Biochemist: The target is an ABM domain-containing protein from Bacteroidota: MSFLSTIRLHASVSIKPENWDKFQQMVSKVKNIVASEEPGNVLTHETYYHENSFDCLIVEAYANENAFLEHLKKIQPLMNQYTINWNVNRMELCGLLSAETVSILKESVKEGEFIFYDKIF

The starting minibinder is: MTEKELQAIFNQGNYEASQAETLEEKIEIFKKYIQILKDIGEENPFIRKLLFFLKILKVMVKKEM

The two are predicted to dock like this:
């Protein structure tokens, strides 16, 4: 049952070198927010970087759509603290999500690729 | 109005929304600040940011019903 509800998000982003320190601060603060969320809601929230390039892969997984939406609500104040410009090169959103949520995430990706993978079965 | 002043309005809206107790209160706060920013200028990127969270909150309210 729970794996049928799991929401996954992968984002490939490019960070300008002048924003790298602020980006790392933001990543650290997001980890603190995740630690405060309801246990079991956020299954994965990790940020990886590619050697010598400031290209990052953000890997997220949530128990269900409600868990994903709660996470977005909790990070909302943090967006006020960080005016980091980064390019979302590609966003992959996977799982059982309402069409409205998919549309909202698609609109958030201005110039990059957005791909939604619906659940088989 | 300058980008600094627009940023200040945006920051105030986010702060007020973060202090609100209910989803409905947060929604009304975002609507208020979106309208304020719209009244100032058409090419305001902060409107897009507030709309993102407004839409998320509206989805959450629908799921509670």
């Amino acid at each position: 049952m729970s794996f049928l509800s799991t929401i996954r998000l992968h984002a490939s982003v490019s960070i300008k070198p002048e924003n790298w320190d602020k980006f790392q601060q933001m990543v650290s603060k997001v980890k603190n927010i995740v630690a405060s969320e309801e246990p079991g809601n956020v299954l994965t929230h990790e940020t990886y970087y590619h050697e010598n390039s400031f290209d990052c892969l953000i890997v997220e997984a949530y128990a269900n759509e409600n868990a994903f939406l709660e996470h977005l609500k909790k990070i909302q104040p943090l967006m006020n603290q960080y005016t980091i410009n980064w390019n979302v090169n590609r966003m992959e959103l996977c799982g059982l999500l309402s069409a409205e949520t998919v549309s909202i995430l698609k609109e958030s990706v201005k110039e990059g690729e957005f791909i939604f993978y619906d659940k088989i079965f | 109005m300058t980008e600094k002043e627009l940023q200040a309005i945006f920051n105030q809206g986010n702060y007020e929304a973060s202090q609100a107790e209910t989803l409905e209160e947060k929604i009304e706060i975002f609507k208020k600040y979106i309208q304020i920013l719209k009244d100032i200028g058409e090419e305001n990127p902060f409107i897009r940011k507030l709309l993102f969270f407004l839409k998320i909150l509206k989805v959450m309210v629908k799921k509670e019903m």

Structural biologist: The structures, and every verdict on whether an edit helps binding, are computed rather than measured.

Biochemist: Where does a binder with N11L, S18N and F53W land relative to the starting design?

Structural biologist: Above it, in the predictions. On binder helix 3, F53 rests against target Q76 and M79. The larger W53 also reaches L72, and its ring NH allows a hydrogen bond to N80. On helix 1, N18 settles against target P77, while L11 only grazes the surface. Tryptophan looks useful, though the edits share the credit. This variant becomes the parent.

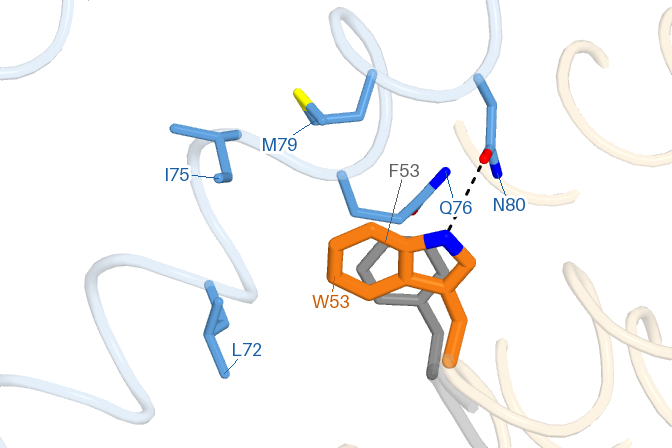
F53W beside target L72, Q76, M79 and N80, with the old side chain gray, the new one orange and target residues blue. Each close-up shows one of several predicted models, with close polar atoms joined by dashes; only those that persist from model to model count as bonds in the text.

Biochemist: How would you rate Q7L with I56K?

Structural biologist: Very harmful, most likely, with no reliable complex predicted. In the parent, Q7 hydrogen-bonds to target T83, and I56 sits against target L69, L72 and I104. Leucine cannot make that bond, and lysine would put a charge into a greasy patch, which is plausibly the greater cost.

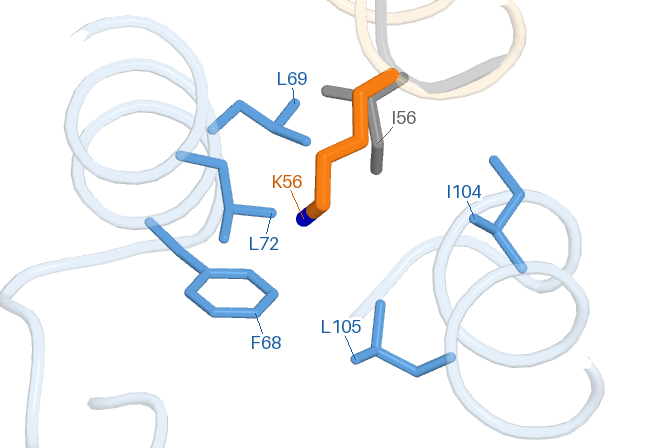
I56K overlaid on the parent's pose, near target L69, L72 and I104.

Biochemist: Is binding gained or reduced with W53Y?

Structural biologist: Reduced, the predictions say. Tyrosine touches target Q76 and N80 but gives up the packing on L72 and M79 and the hydrogen bond to N80. This lone edit suggests that the site suits tryptophan's broader ring, so W53 stays.

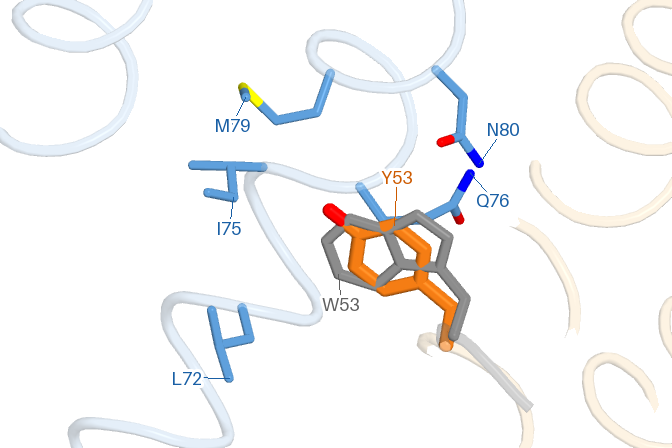
W53Y with target L72, Q76, M79 and N80.

Biochemist: Is the L57Y variant stronger or weaker?

Structural biologist: Stronger, as modelled. L57, on helix 3, has no lasting hold on the target. Tyrosine lies against target K73 and Q76 and hydrogen-bonds to Q76, though binder F30 loses its contact there. A ring with a hydroxyl seems well matched to these long polar side chains. Y57 joins the parent.

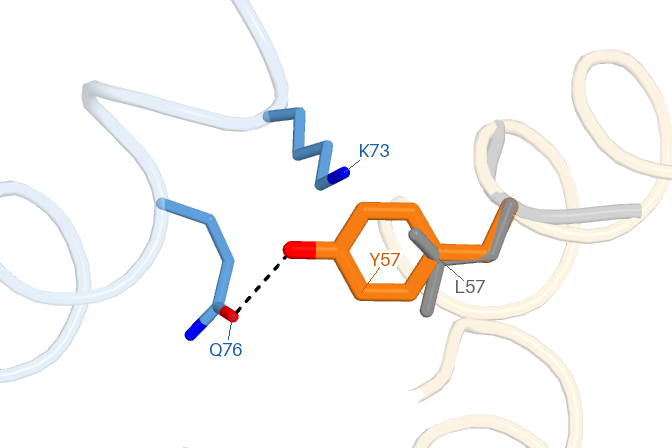
L57Y next to target K73 and Q76.

Biochemist: Where do L11V, K49T and Y57S together leave us?

Structural biologist: Below the parent, by prediction. Position 11 remains marginal. T49 hydrogen-bonds to target T83, which K49 only brushes, but binder Q7 and F10 let go of that residue. Serine loses the tyrosine's hold on target K73 and Q76, a likely contributor given what Y57 added.

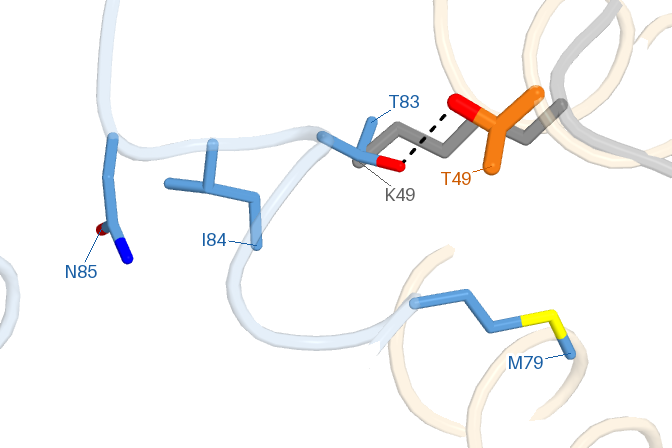
K49T near target M79, T83, I84 and N85.

Biochemist: What is your rating of P45Q?

Structural biologist: Probably neutral for predicted binding. P45, early in helix 3, makes no consistent contact, and glutamine merely skims target N85. Little changes at the interface, and the parent keeps proline.

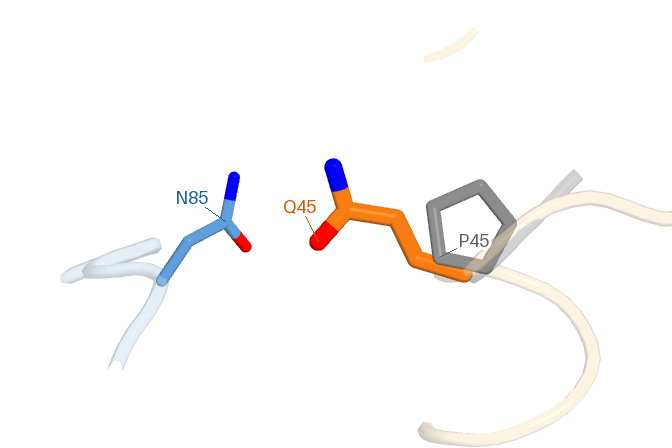
P45Q beside target N85.

Biochemist: Does K49R gain or lose binding?

Structural biologist: Neither; computed binding is about unchanged. Lysine hovers by the target's T83–N85 loop, whereas arginine hydrogen-bonds to the backbone of target M79 and Y82. Its guanidinium group suits backbone carbonyls, yet these bonds bring no clear benefit, and the edit is not kept.

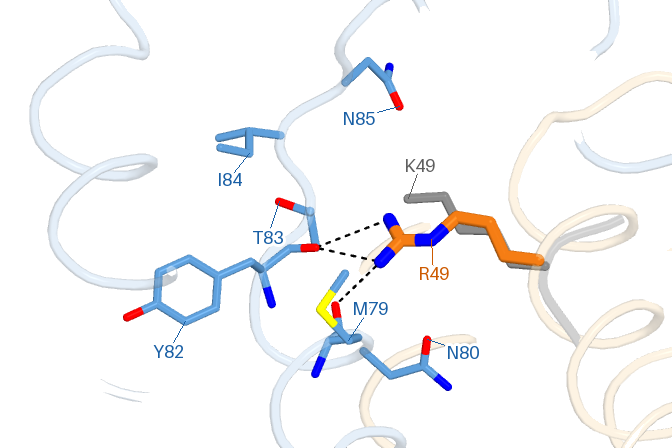
K49R near target M79, Y82 and the T83–N85 loop.

Biochemist: Stronger or weaker with L23H and I56K?

Structural biologist: Far weaker in the predictions, which find no dependable binding mode. L23, on helix 2, normally leans on target K73, and histidine is more polar. I56K has now accompanied this outcome with different partners, pointing to the charge among target L69, L72 and I104 as the likely cause.

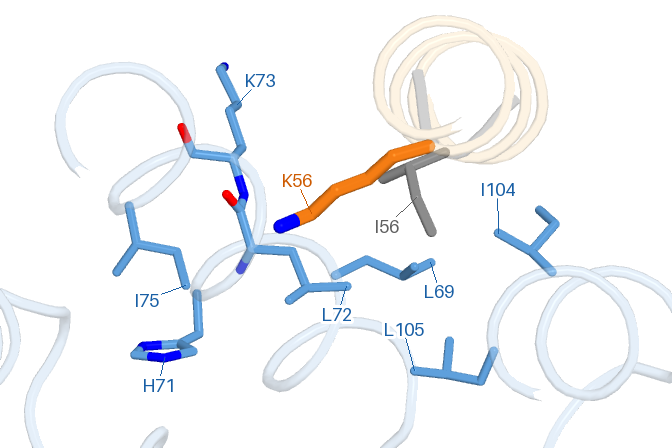
I56K superimposed on the parent's pose, with target L69, L72, I104 and L105.

Biochemist: Where does F52N with W53Y land?

Structural biologist: Far below the parent, with no credible complex predicted. F52, on helix 3, covers target I104 and S108, and small, polar asparagine is a poor substitute. W53Y alone does less damage, so losing the neighboring ring probably compounds the weaker packing on target L72 and M79.

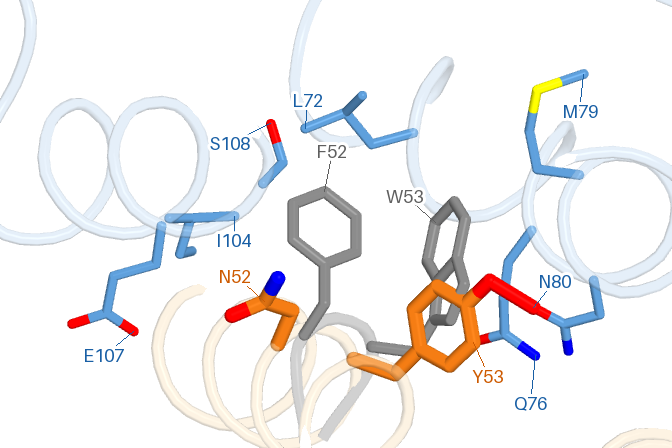
W53Y and F52N with target L72, Q76, M79, N80, I104 and S108.

Biochemist: How do you rate F52L with Y57W?

Structural biologist: Neutral, most likely, going by the models. Leucine keeps target S108 and trades I104 for E107. W57 still lies on target Q76, without the hydrogen bond or the K73 contact. Binder K63 and M65 pick up target N66 and E70, which may compensate. These nonpolar replacements seem tolerated together, but the parent stands.

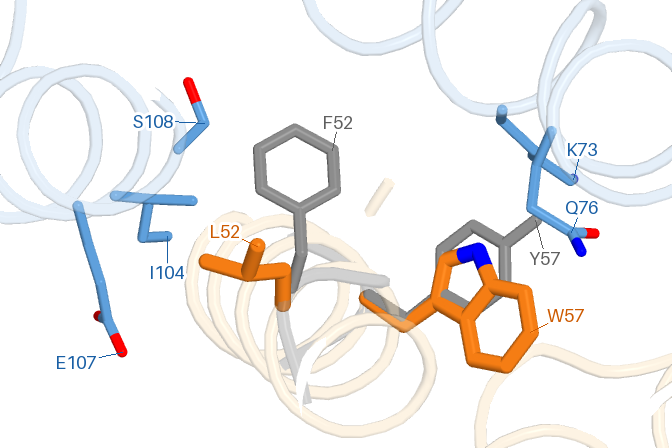
F52L and Y57W with target K73, Q76, I104, E107 and S108.

Biochemist: Is binding gained or reduced with R48N and V59A?

Structural biologist: It is predicted to fall. Both edits shorten helix 3 side chains. R48 lies along target K110, which asparagine hardly reaches. V59 lightly touches target L69, E100, T101 and I104, while alanine rests on E100 alone. Lost coverage could explain it, but either edit might be responsible.

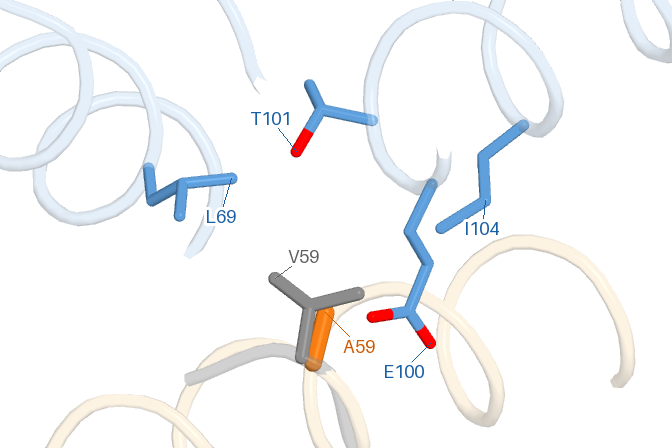
V59A near target L69, E100, T101 and I104.

Biochemist: Which word fits Q7L, N18M and W53S, stronger or weaker?

Structural biologist: Weaker, by a wide predicted margin. L7 loses the hydrogen bond to target T83, while M18 keeps the P77 contact. S53 hydrogen-bonds to target Q76 and N80 but leaves L72 and M79, and binder N14 and Y57 lose their bonds to Q76. Serine's polar contacts apparently cannot replace a large ring.

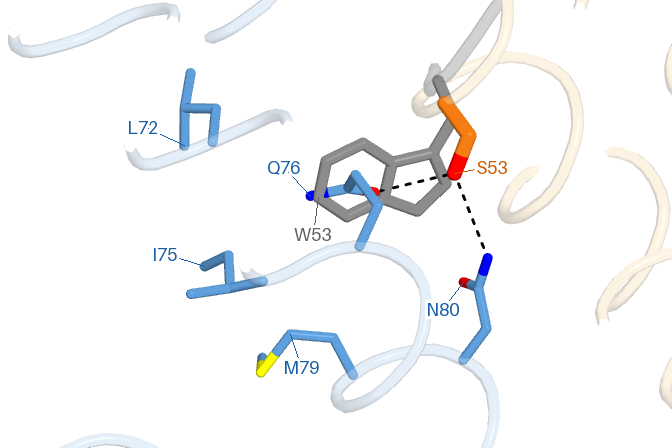
W53S with target L72, Q76, M79 and N80.

Biochemist: Where does the variant with F52I, K55L and K63A stand?

Structural biologist: Far below the parent; the prediction yields no trustworthy arrangement. The edits remove the ring over target I104 and S108, along with the salt bridges from K55 to target E107 and from K63 to target E65. Those acidic partners plausibly favor positive charges, though the losses cannot be separated.

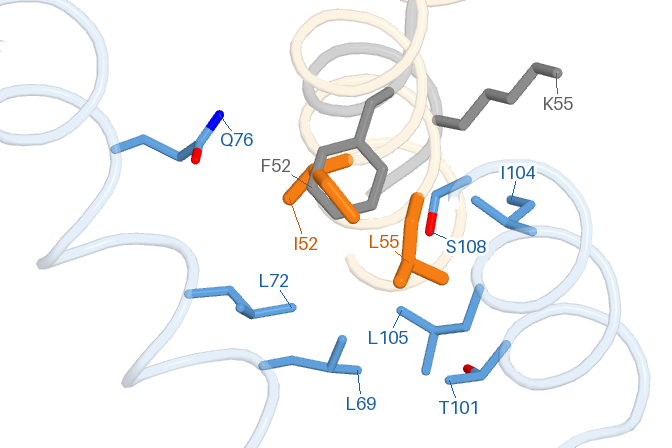
K55L and F52I near target I104, L105 and S108.

Biochemist: Rate N18I with L23W.

Structural biologist: Very harmful to predicted binding. I18 slips to a faint contact with target P77, while W23 still meets K73. Elsewhere, binder N14 loses its bond to target Q76, I56 leaves L69, and Y57 leaves K73. The added bulk may shift the binder, but the contacts don't fully explain so large a drop.

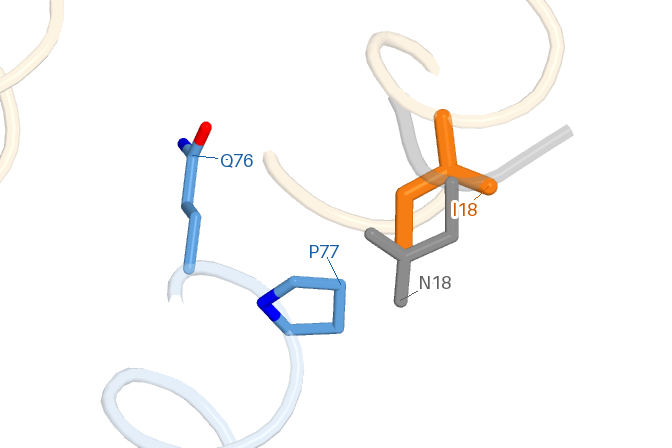
N18I beside target Q76 and P77.

Biochemist: Do F10W, F30Y and F52Y gain or lose binding?

Structural biologist: They lose some, as computed. W10 keeps target N80 and T83, and Y52 keeps I104 and S108. Y30, on helix 2, adds hydrogen bonds to target Q76 and N80, but binder N14 loses its bond to Q76, and Q7 its bond to T83. The new bonds may simply displace useful ones.

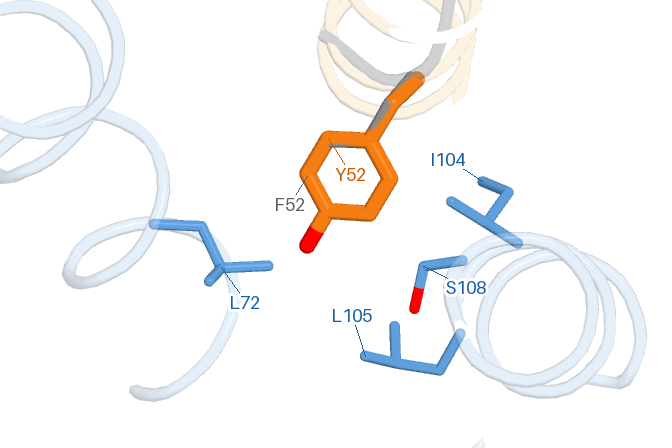
F52Y with target L72, I104, L105 and S108.

Biochemist: Stronger or weaker with L11D, W53T and V59N?

Structural biologist: Much weaker by prediction, without a convincing complex. All the edits swap nonpolar surface for polar groups. L11 and V59 touch the target only lightly, so I suspect chiefly W53T, since threonine is too short to span target L72, Q76 and M79.

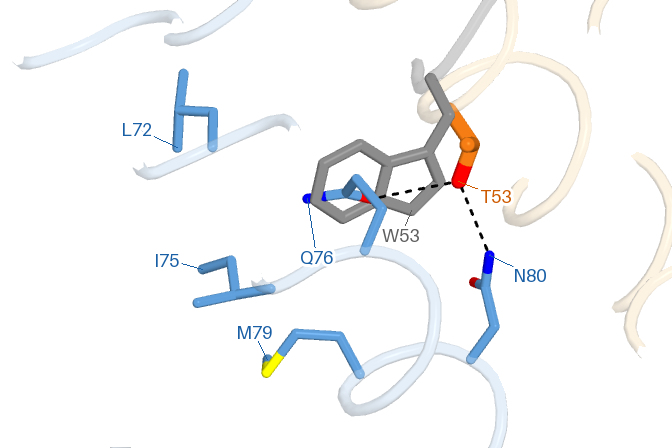
W53T near target L72, Q76, M79 and N80.

Biochemist: Where does K49R with L54S land?

Structural biologist: Above the parent, in the predictions. Where lysine only brushes the target loop, R49 hydrogen-bonds to the backbone of M79, Y82 and I84, and to N85. Binder L11 settles onto target Q81 and T83, and P45 onto N85, although Q7's bond to T83 and N14's to N80 are lost. Neither L54 nor S54 holds the target. Since K49R alone is neutral, serine seems to help indirectly, perhaps by letting the helices resettle. Both edits enter the parent.

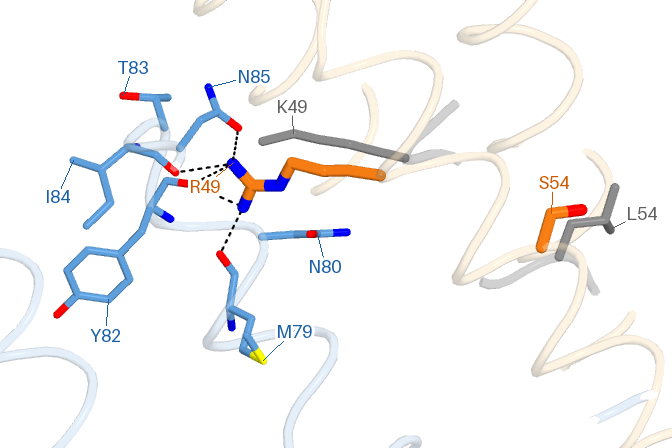
K49R and L54S with target M79, Y82, I84 and N85.

Biochemist: How would you rate F30N, F52Y and W53D?

Structural biologist: Very harmful, most likely, as no stable binding mode is predicted. F30 normally rests on target Q76, F52 on I104, L105 and S108, and W53 on L72, I75, Q76 and M79. Aspartate in that largely nonpolar site is the likeliest culprit, though the other edits may contribute. The parent is retained.

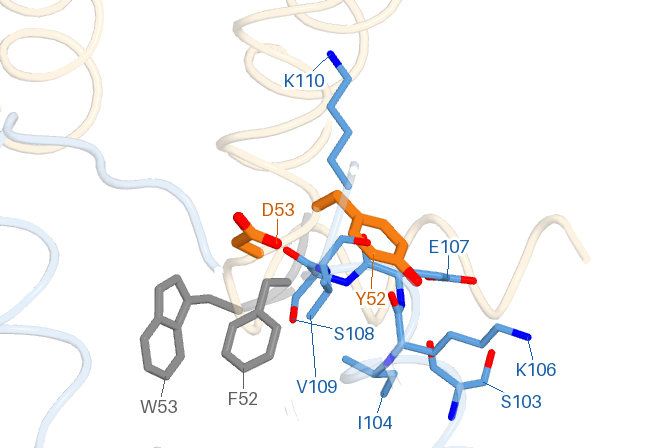
W53D and F52Y laid onto the parent's pose, with target residues S103, I104 and K106 through K110.

Biochemist: Which design is best overall?

Structural biologist: The one carrying N11L, S18N, K49R, F53W, L54S and L57Y. It has a confidently modelled interface and is predicted to bind far better than the start. Its sequence is: MTEKELQAIFLQGNYEANQAETLEEKIEIFKKYIQILKDIGEENPFIRRLLFWSKIYKVMVKKEM

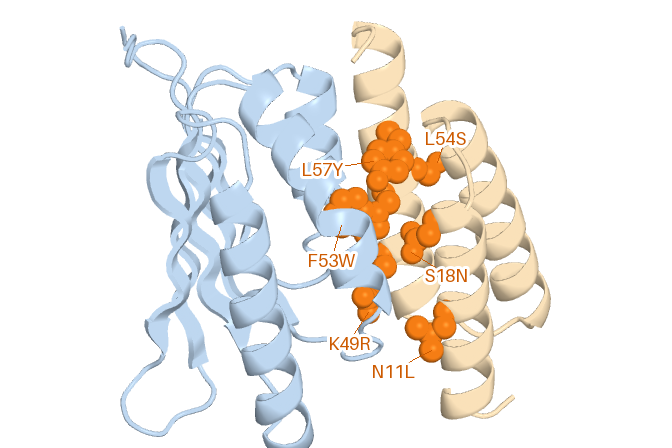
The final complex, with the target pale blue, the binder pale orange and side chains that differ from the start as orange spheres.

Biochemist: What does this target want from a binder?

Structural biologist: The predictions favor a nonpolar center on binder helix 3. That means tryptophan at 53, covering target L72, I75, Q76 and M79 while bonding to N80, and a hydrophobic residue at 56 against L69, L72 and I104. Position 52 suits phenylalanine over target I104 and S108, with leucine tolerated alongside Y57W. Position 57 favors an aromatic such as tyrosine on target K73 and Q76, and M60 extends the packing to L69 and E70.

Around that center, the favored design uses long, basic side chains: K55 and K62 pair with target E107 and E100, K63 meets N66, R48 reaches the backbone of E107 and S108, and R49, accompanied by S54, bonds to the backbone of M79, Y82 and I84. On helix 1, F10, L11 and N14 cover the target from Q76 to T83.

The predictions argue against a charge at 56, anything smaller than tryptophan at 53, and stripping the ring at 52 together with nearby lysines, though much of that evidence comes from combined edits. They also caution against trading nonpolar packing for extra hydrogen bonds.